# Side-chain swaps in a nanobody against a Bacteroidota monooxygenase

The site on this antibiotic biosynthesis monooxygenase from Bacteroidota posed a problem of mixed chemistry. A helix presented valine and tryptophan, which offer nonpolar surface, close to lysine and glutamate, which carry opposite charges. A binder had to cover the oily parts without depriving the charged groups of water or polar partners.

Target sequence: MLVIAHHNISDPVAFWSRAKEVTENLPGNLKVQSVFPSKDGKTGTCIWEADSAQDVQQFLDKNAGEFAKNFCYEVNMEQAMGLPKMQLADTLHG

Starting nanobody (VHH): QVQLVESGGGLVQVGGSLRLSCVVSGSIGSMDIMGWYRQAPGKRREMVADIFWFGLGTYAGSVKGRFTISRDNAKKTSYLQMNNVKPEDTGVYYCRLDSGGDYWGQGTQVTVSS

This is the structural model for those sequences.
Amino acid sequence: MLVIAHHNISDPVAFWSRAKEVTENLPGNLKVQSVFPSKDGKTGTCIWEADSAQDVQQFLDKNAGEFAKNFCYEVNMEQAMGLPKMQLADTLHG
Amino acid sequence: QVQLVESGGGLVQVGGSLRLSCVVSGSIGSMDIMGWYRQAPGKRREMVADIFWFGLGTYAGSVKGRFTISRDNAKKTSYLQMNNVKPEDTGVYYCRLDSGGDYWGQGTQVTVSS
């Protein structure tokens, strides 16, 4: 499923350095589809592929929670507009 | 296979300006951090500036307001604009890339003369 992660970032340099590090070594059940940093680095929105929003929330809080408040929710894929088509095609048809 | 090539080093007068360039060859990731470090004789290598793939730059306190880091992702190039240089800016300047590994250039000499 797709999970949105929104980040309210208190320490942009530390957060984005950690984000780079953890995305290079993700657990097999987690994938990052998209990363949307703000220009000043204090906000970020990411699209994850995961088994649940809770899995993403717990991973982010454990690995980056000291530098940001993370807010995750499951995407309503049937009502969404603009979903990533290559990976959503596999998910929607599977 | 990743190689970093610095250019633009040389002699510059106190208060002058110099622009360093670093071109990355080979395959790099999409969430890379590029940077410039320097080492004066008898001192440890120190961070000068870093820039995230989305353009956020950070600076050592000693250069903030005088140096500007930038990058051109299409050319896989970082730039260090050095303005109002001081004698303490003298040293070997190294380009750095953090891209799934830690990569360094061979260094370019900057010498600030009075």

All structures and all changes in binding came from computation, not experiment. Residues are numbered sequentially along each chain, not by an antibody scheme.

In the starting model, the binder's CDR2 loop covered the target's Val13, Trp16, Pro37 and Gly41, while CDR1 and CDR3 met the target's Lys20. Each step swapped binder residues in the reference, the best design up to that point.

## Step 1: Ile33Val, Phe52Leu and Phe54Tyr

Together, Ile33Val, Phe52Leu and Phe54Tyr were predicted to destabilize the complex severely. In the reference, Ile33 in CDR1 lay against the target's Lys20. In CDR2, Phe52 covered the target's Val13 and Trp16, and Phe54 met Trp16, Pro37 and Gly41. The variant could not be placed reliably, and no single swap could be blamed.

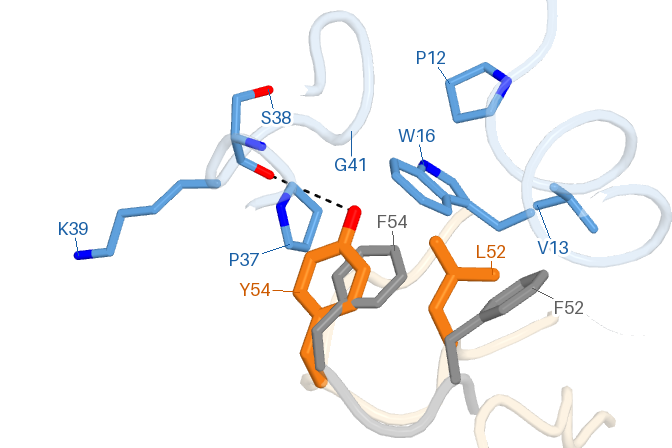
Phe54Tyr and Phe52Leu near Val13, Trp16 and Pro37, with old side chains gray, new ones orange and target residues blue. Here and below, any dashes link polar atoms that lie close in one sampled model; only those that persist from model to model count as bonds in the text.

## Step 2: Phe54Leu

Phe54Leu alone was predicted to weaken binding greatly, leaving no trustworthy model of the complex. Leucine is hydrophobic too, but it is smaller and branched. The target's Trp16, Pro37 and Gly41 probably suited the broad, flat face of a ring.

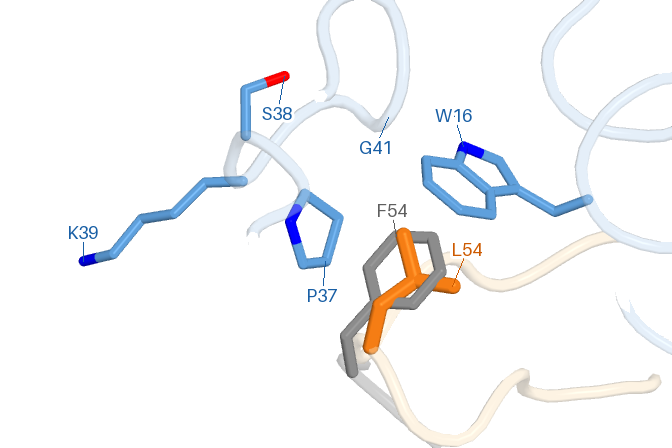
Phe54Leu with the target's Trp16, Pro37 and Gly41.

## Step 3: Asp32Gly, Ile33Thr and Gly100Arg

A large predicted impairment of binding followed Asp32Gly, Ile33Thr and Gly100Arg. Ile33 had rested on the target's Lys20, which Asp32 in CDR1 and Gly100 in CDR3 only grazed. Removing an acid and adding a base near a lysine may have been unfavorable, but the variant's position was too uncertain to tell.

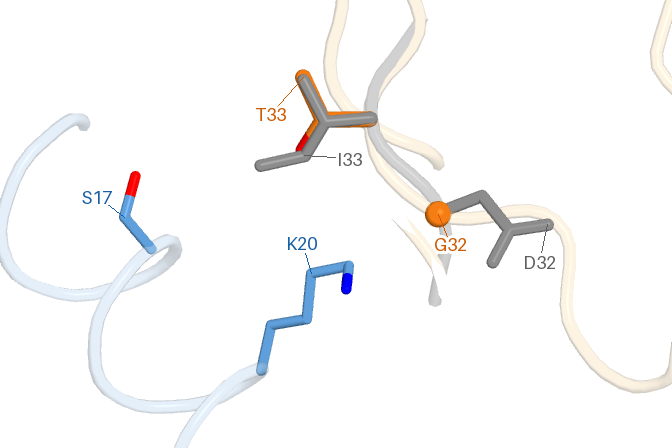
Ile33Thr and Asp32Gly, overlaid on the reference pose, near the target's Ser17 and Lys20.

## Step 4: Ile33Pro, Phe52Leu and Asp98Leu

Ile33Pro, Phe52Leu and Asp98Leu were predicted to diminish binding sharply. Asp98 in CDR3 had formed a salt bridge and a backbone hydrogen bond with the target's Lys20, though it sat near the like-charged Glu24. Leucine cannot pair with a charge, and proline restricts the backbone. Either might have mattered, as might the lost ring, but no dependable pose emerged.

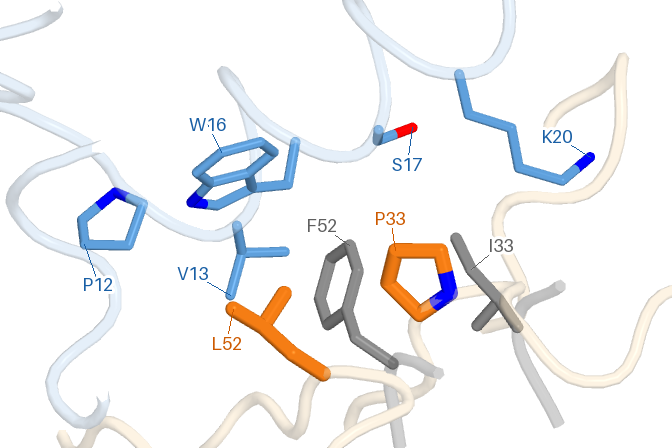
Phe52Leu and Ile33Pro beside the target's Val13, Trp16 and Lys20.

## Step 5: Phe52Leu and Phe54Tyr

The pair Phe52Leu and Phe54Tyr was predicted to destabilize the complex markedly, with no credible placement on the target. This repeated step 1 with Ile33 intact, so altering these rings over the target's Trp16 was enough for a large loss.

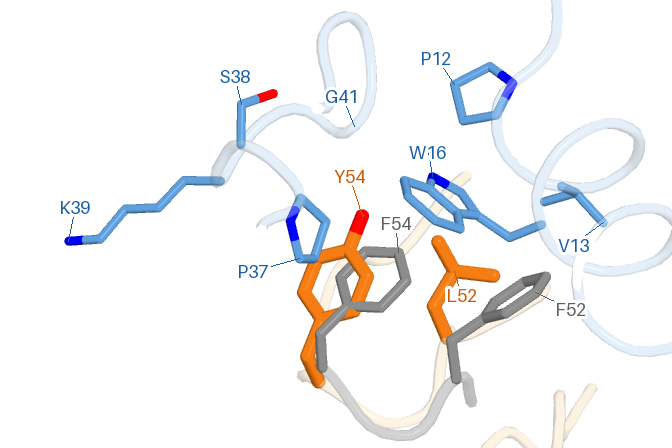
Phe54Tyr and Phe52Leu around the target's Val13, Trp16 and Pro37.

## Step 6: Phe52Trp, Trp53Phe and Ser99Asp

With Phe52Trp, Trp53Phe and Ser99Asp, binding was predicted to weaken greatly. Phe52 and Trp53 in CDR2 had both leaned on the target's Trp16, while Ser99 in CDR3 only brushed Lys20. The new arrangement could not be modelled with confidence. Keeping the positions aromatic did not suffice, perhaps because ring size mattered, though the added charge was another candidate.

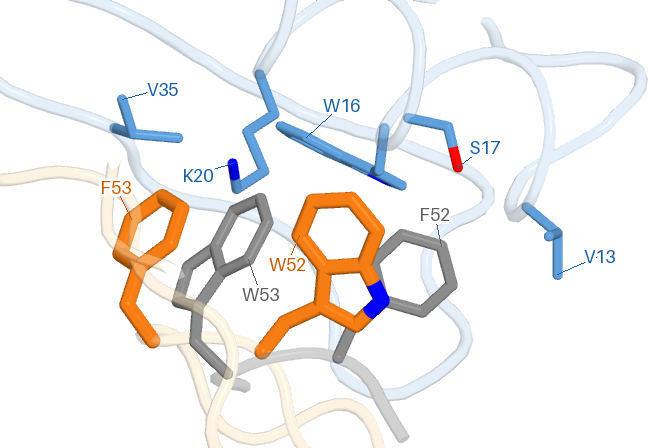
Phe52Trp and Trp53Phe near the target's Val13, Trp16 and Lys20.

## Step 7: Ile33Gln

Ile33Gln was predicted to impair binding. Isoleucine had nestled against the target's Lys20, whereas glutamine scarcely reached it. Lysine carries its charge at the end of a hydrocarbon stem, and that stem probably favored a nonpolar neighbor over an amide.

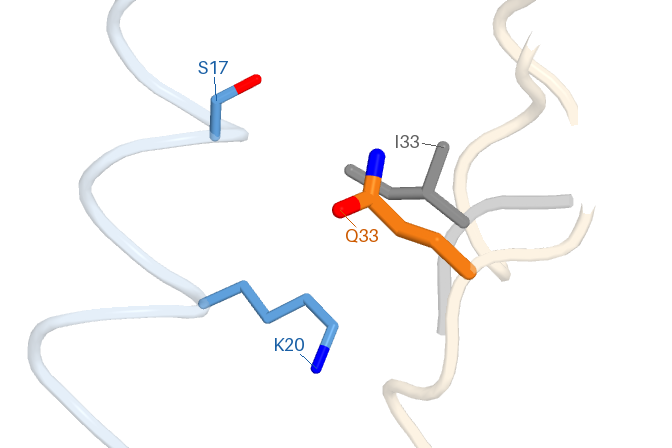
Ile33Gln beside the target's Ser17 and Lys20.

## Step 8: Asp32Asn, Ser99Tyr and Gly100Met

Asp32Asn, Ser99Tyr and Gly100Met were predicted to strengthen binding, and all were carried into a new reference. Gly100 had only skimmed the target's Lys20 and Glu24, but Met100 lay against Glu24 and made a backbone hydrogen bond to it. The binder's Trp53 also gained contact with Lys20, while Asn32 and Tyr99 stayed peripheral. Methionine was a plausible contributor, although the swaps were never separated.

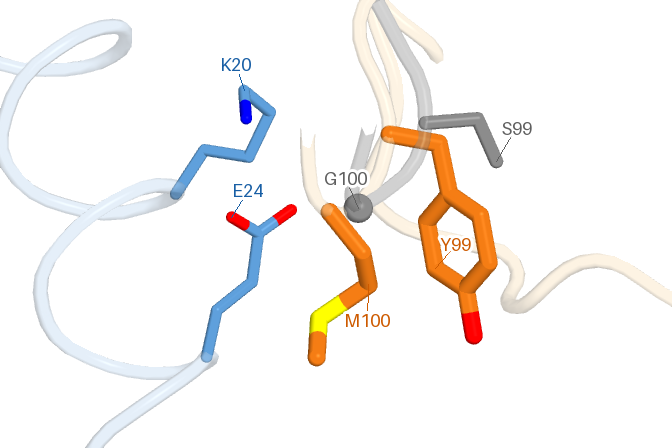
Gly100Met and Ser99Tyr with the target's Lys20 and Glu24.

## Step 9: Met31Tyr and Ile33His

For Met31Tyr and Ile33His, the prediction was a heavily destabilized complex with no well-defined pose. Both original CDR1 side chains had pressed on the target's Lys20. Stiffer, more polar rings may have fitted its stem less well than these aliphatic groups did.

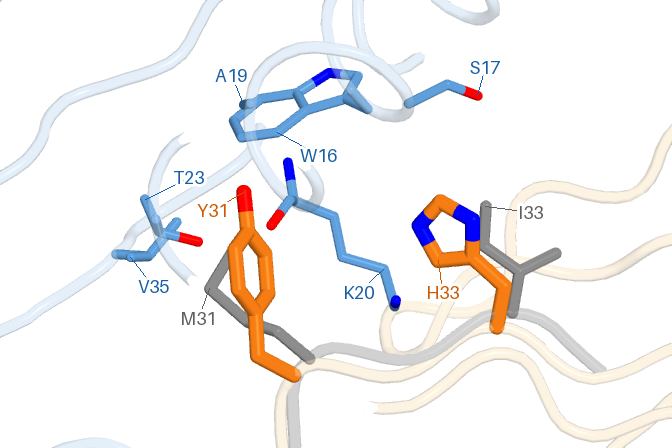
Met31Tyr and Ile33His near the target's Trp16, Lys20 and Thr23.

## Step 10: Phe54Asn, Thr58Tyr and Asp98Glu

Phe54Asn, Thr58Tyr and Asp98Glu were predicted to impair binding severely, and the variant's placement was unreliable. The swaps removed the ring from the target's Trp16, Pro37 and Gly41, enlarged the CDR2 residue touching Val13, and lengthened the acid paired with Lys20. Step 2 made the missing ring a likely cause, without clearing the others.

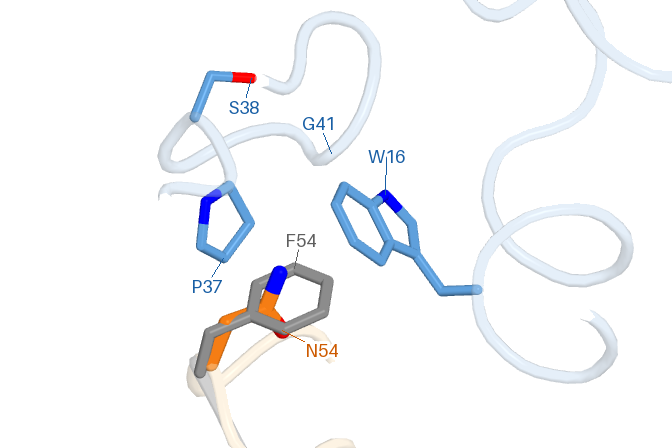
Phe54Asn, overlaid on the reference pose, with the target's Trp16, Pro37 and Gly41.

## Step 11: Leu56Ala

Leu56Ala was predicted to diminish binding drastically and gave no convincing pose. Leu56 in CDR2 had made only glancing contact with the target's Pro12 and Asp40, which did not explain so large an effect. Its bulk may have supported the loop's shape.

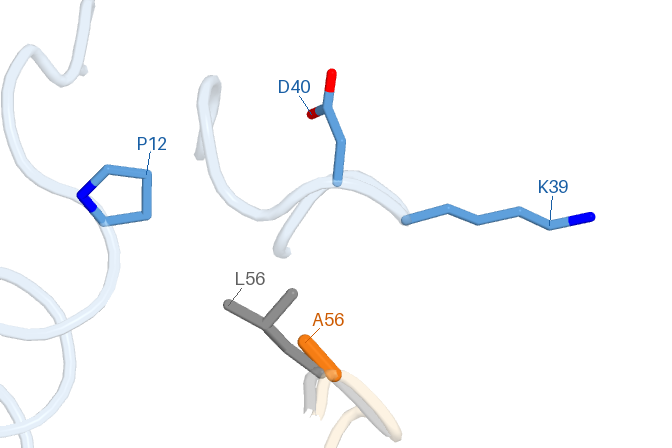
Leu56Ala, overlaid on the reference pose, near the target's Pro12, Lys39 and Asp40.

## Step 12: Trp53Tyr

Binding was predicted to weaken greatly with Trp53Tyr. Tryptophan had spanned the target's Trp16 and Lys20, whereas tyrosine lost both and only grazed Val35 and Pro37. The large fused ring of tryptophan was probably needed to reach across this part of the helix.

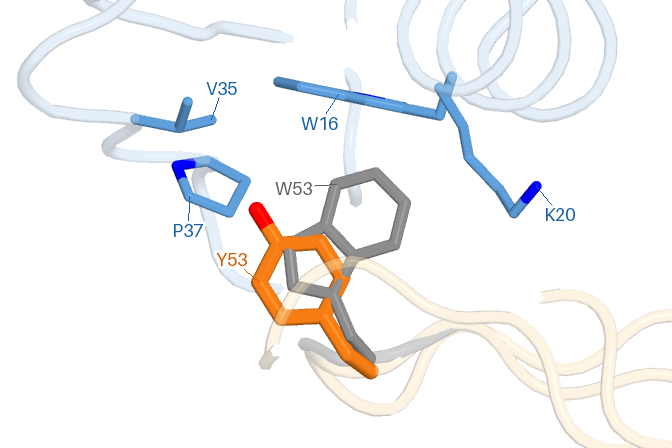
Trp53Tyr among the target's Trp16, Lys20, Val35 and Pro37.

## Step 13: Trp53His

Trp53His was predicted to destabilize the complex profoundly, and its contacts could not be trusted. Histidine keeps a ring nitrogen but offers much less nonpolar surface to the target's Trp16 and Lys20. Like step 12, this suggested that size mattered here.

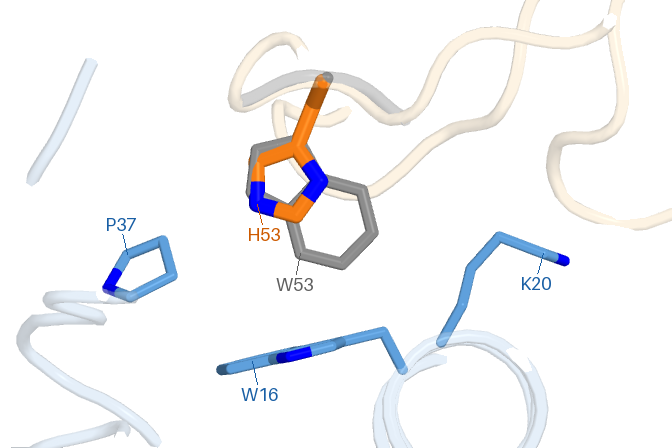
Trp53His with the target's Trp16, Lys20 and Pro37.

## Step 14: Phe52Leu and Asp98Ser

Combining Phe52Leu with Asp98Ser was predicted to impair binding. Leu52 still touched the target's Trp16 but no longer reached Val13. Ser98 replaced the salt bridge and packing at Lys20 with a hydrogen bond, and the binder's Ile33 gained contact with Ser17. Either swap could have caused the decline.

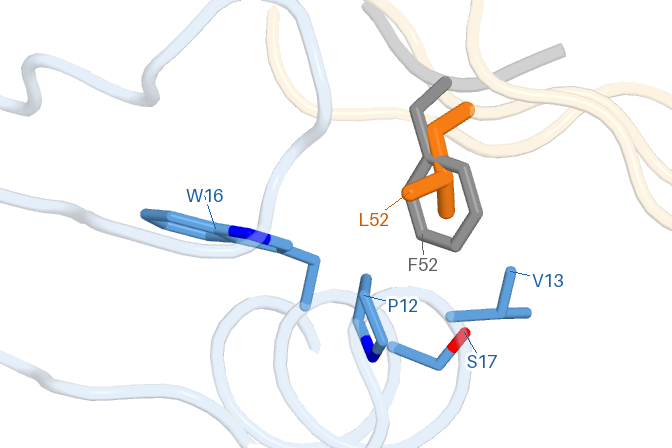
Phe52Leu beside the target's Pro12, Val13, Trp16 and Ser17.

## Step 15: Phe54Tyr

On its own, Phe54Tyr was predicted to diminish binding greatly, with no dependable pose. Tyrosine adds only a hydroxyl, which may have lacked room or a polar partner near the target's Trp16, Pro37 and Gly41. Read with step 2, this pointed to a need for both phenylalanine's shape and its nonpolar character.

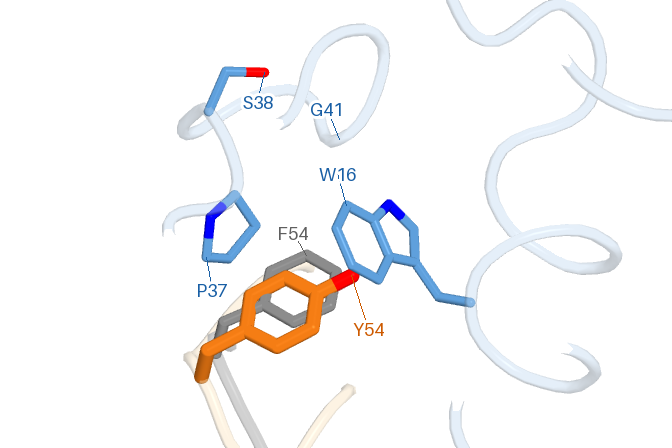
Phe54Tyr near the target's Trp16, Pro37, Ser38 and Gly41.

## Step 16: Leu56Met and Asp98Ser

Leu56Met and Asp98Ser were predicted to boost binding, and both entered the reference. Where leucine had hovered near the target's Pro12 and Asp40, the longer, flexible methionine settled on Pro12 and Val13. Ser98 again hydrogen-bonded to Lys20, so the salt bridge was dispensable in this setting. The contrast with step 14 hinted that Phe52Leu had been the costly swap there, though Met56 could instead have offset a cost of serine.

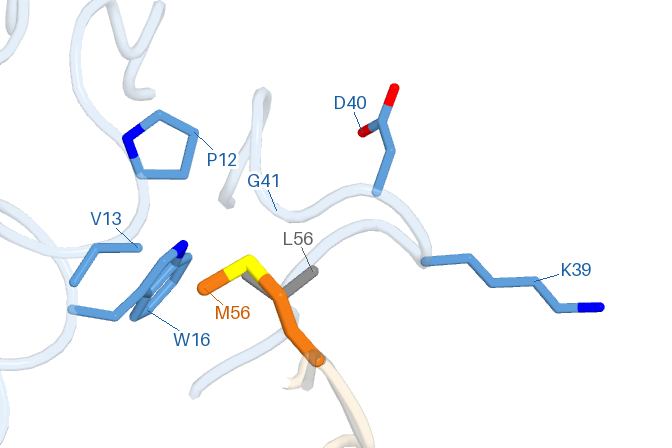
Leu56Met with the target's Pro12, Val13 and Asp40.

## Step 17: Thr58Leu

Thr58Leu was predicted to weaken binding. In this reference, Thr58 made only faint contact with the target's Val13, while leucine sat firmly against it. Added hydrophobic contact would ordinarily be expected to help, so the contacts did not account for the result.

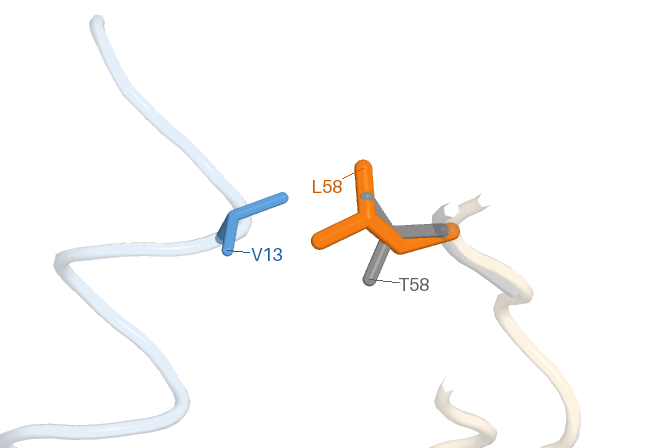
Thr58Leu next to the target's Val13.

## Step 18: Thr58Asp

Thr58Asp was predicted to improve binding and became the reference. Aspartate also moved closer to the target's Val13, and the binder's Phe52 gained contact with Ser17. Since leucine had reached Val13 too, that contact alone was an unlikely explanation. A small charged group may have better suited a partly exposed position, or subtly shifted CDR2.

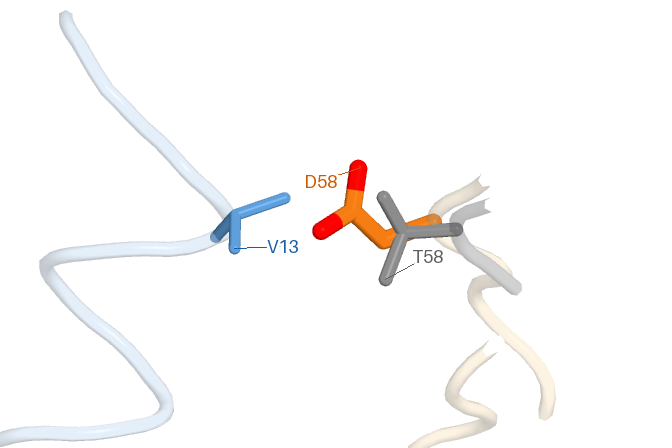
Thr58Asp next to the target's Val13.

## The resulting design

The best design came from step 18 and carried Asp32Asn, Leu56Met, Thr58Asp, Asp98Ser, Ser99Tyr and Gly100Met. Its interface was modelled with confidence, and it was predicted to bind far better than the starting nanobody.

Final sequence: QVQLVESGGGLVQVGGSLRLSCVVSGSIGSMNIMGWYRQAPGKRREMVADIFWFGMGDYAGSVKGRFTISRDNAKKTSYLQMNNVKPEDTGVYYCRLSYMGDYWGQGTQVTVSS

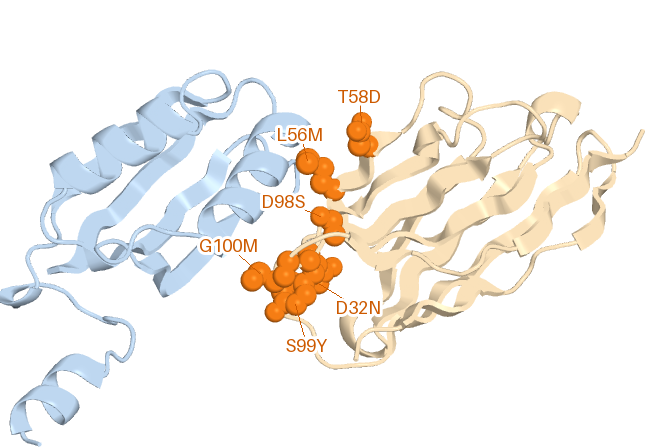
The whole final complex, with the target pale blue, the binder pale orange and side chains that differ from the start as orange spheres.

## What this target asked of a binder

The predictions favored an aromatic core of binder residues Phe52, Trp53 and Phe54 around the target's Trp16. The evidence was clearest for tryptophan at 53, reaching to Lys20, and phenylalanine at 54, against Pro37 and Gly41. Phe52, over Val13 and Ser17, was only ever changed alongside other residues.

Around that core, they favored aliphatic side chains at binder positions 31 and 33 against the target's Lys20, with a hydrogen-bonding partner at 98. The best design also had flexible methionines at 56, on the target's Pro12 and Val13, and at 100, on Glu24, although both arrived with other swaps. At binder position 58, aspartate was preferred to threonine or leucine.

The changes to avoid, by these predictions, were smaller rings at 53, a lost ring or added hydroxyl at 54, a polar amide at 33, trimming 56 to alanine, and leucine at 58.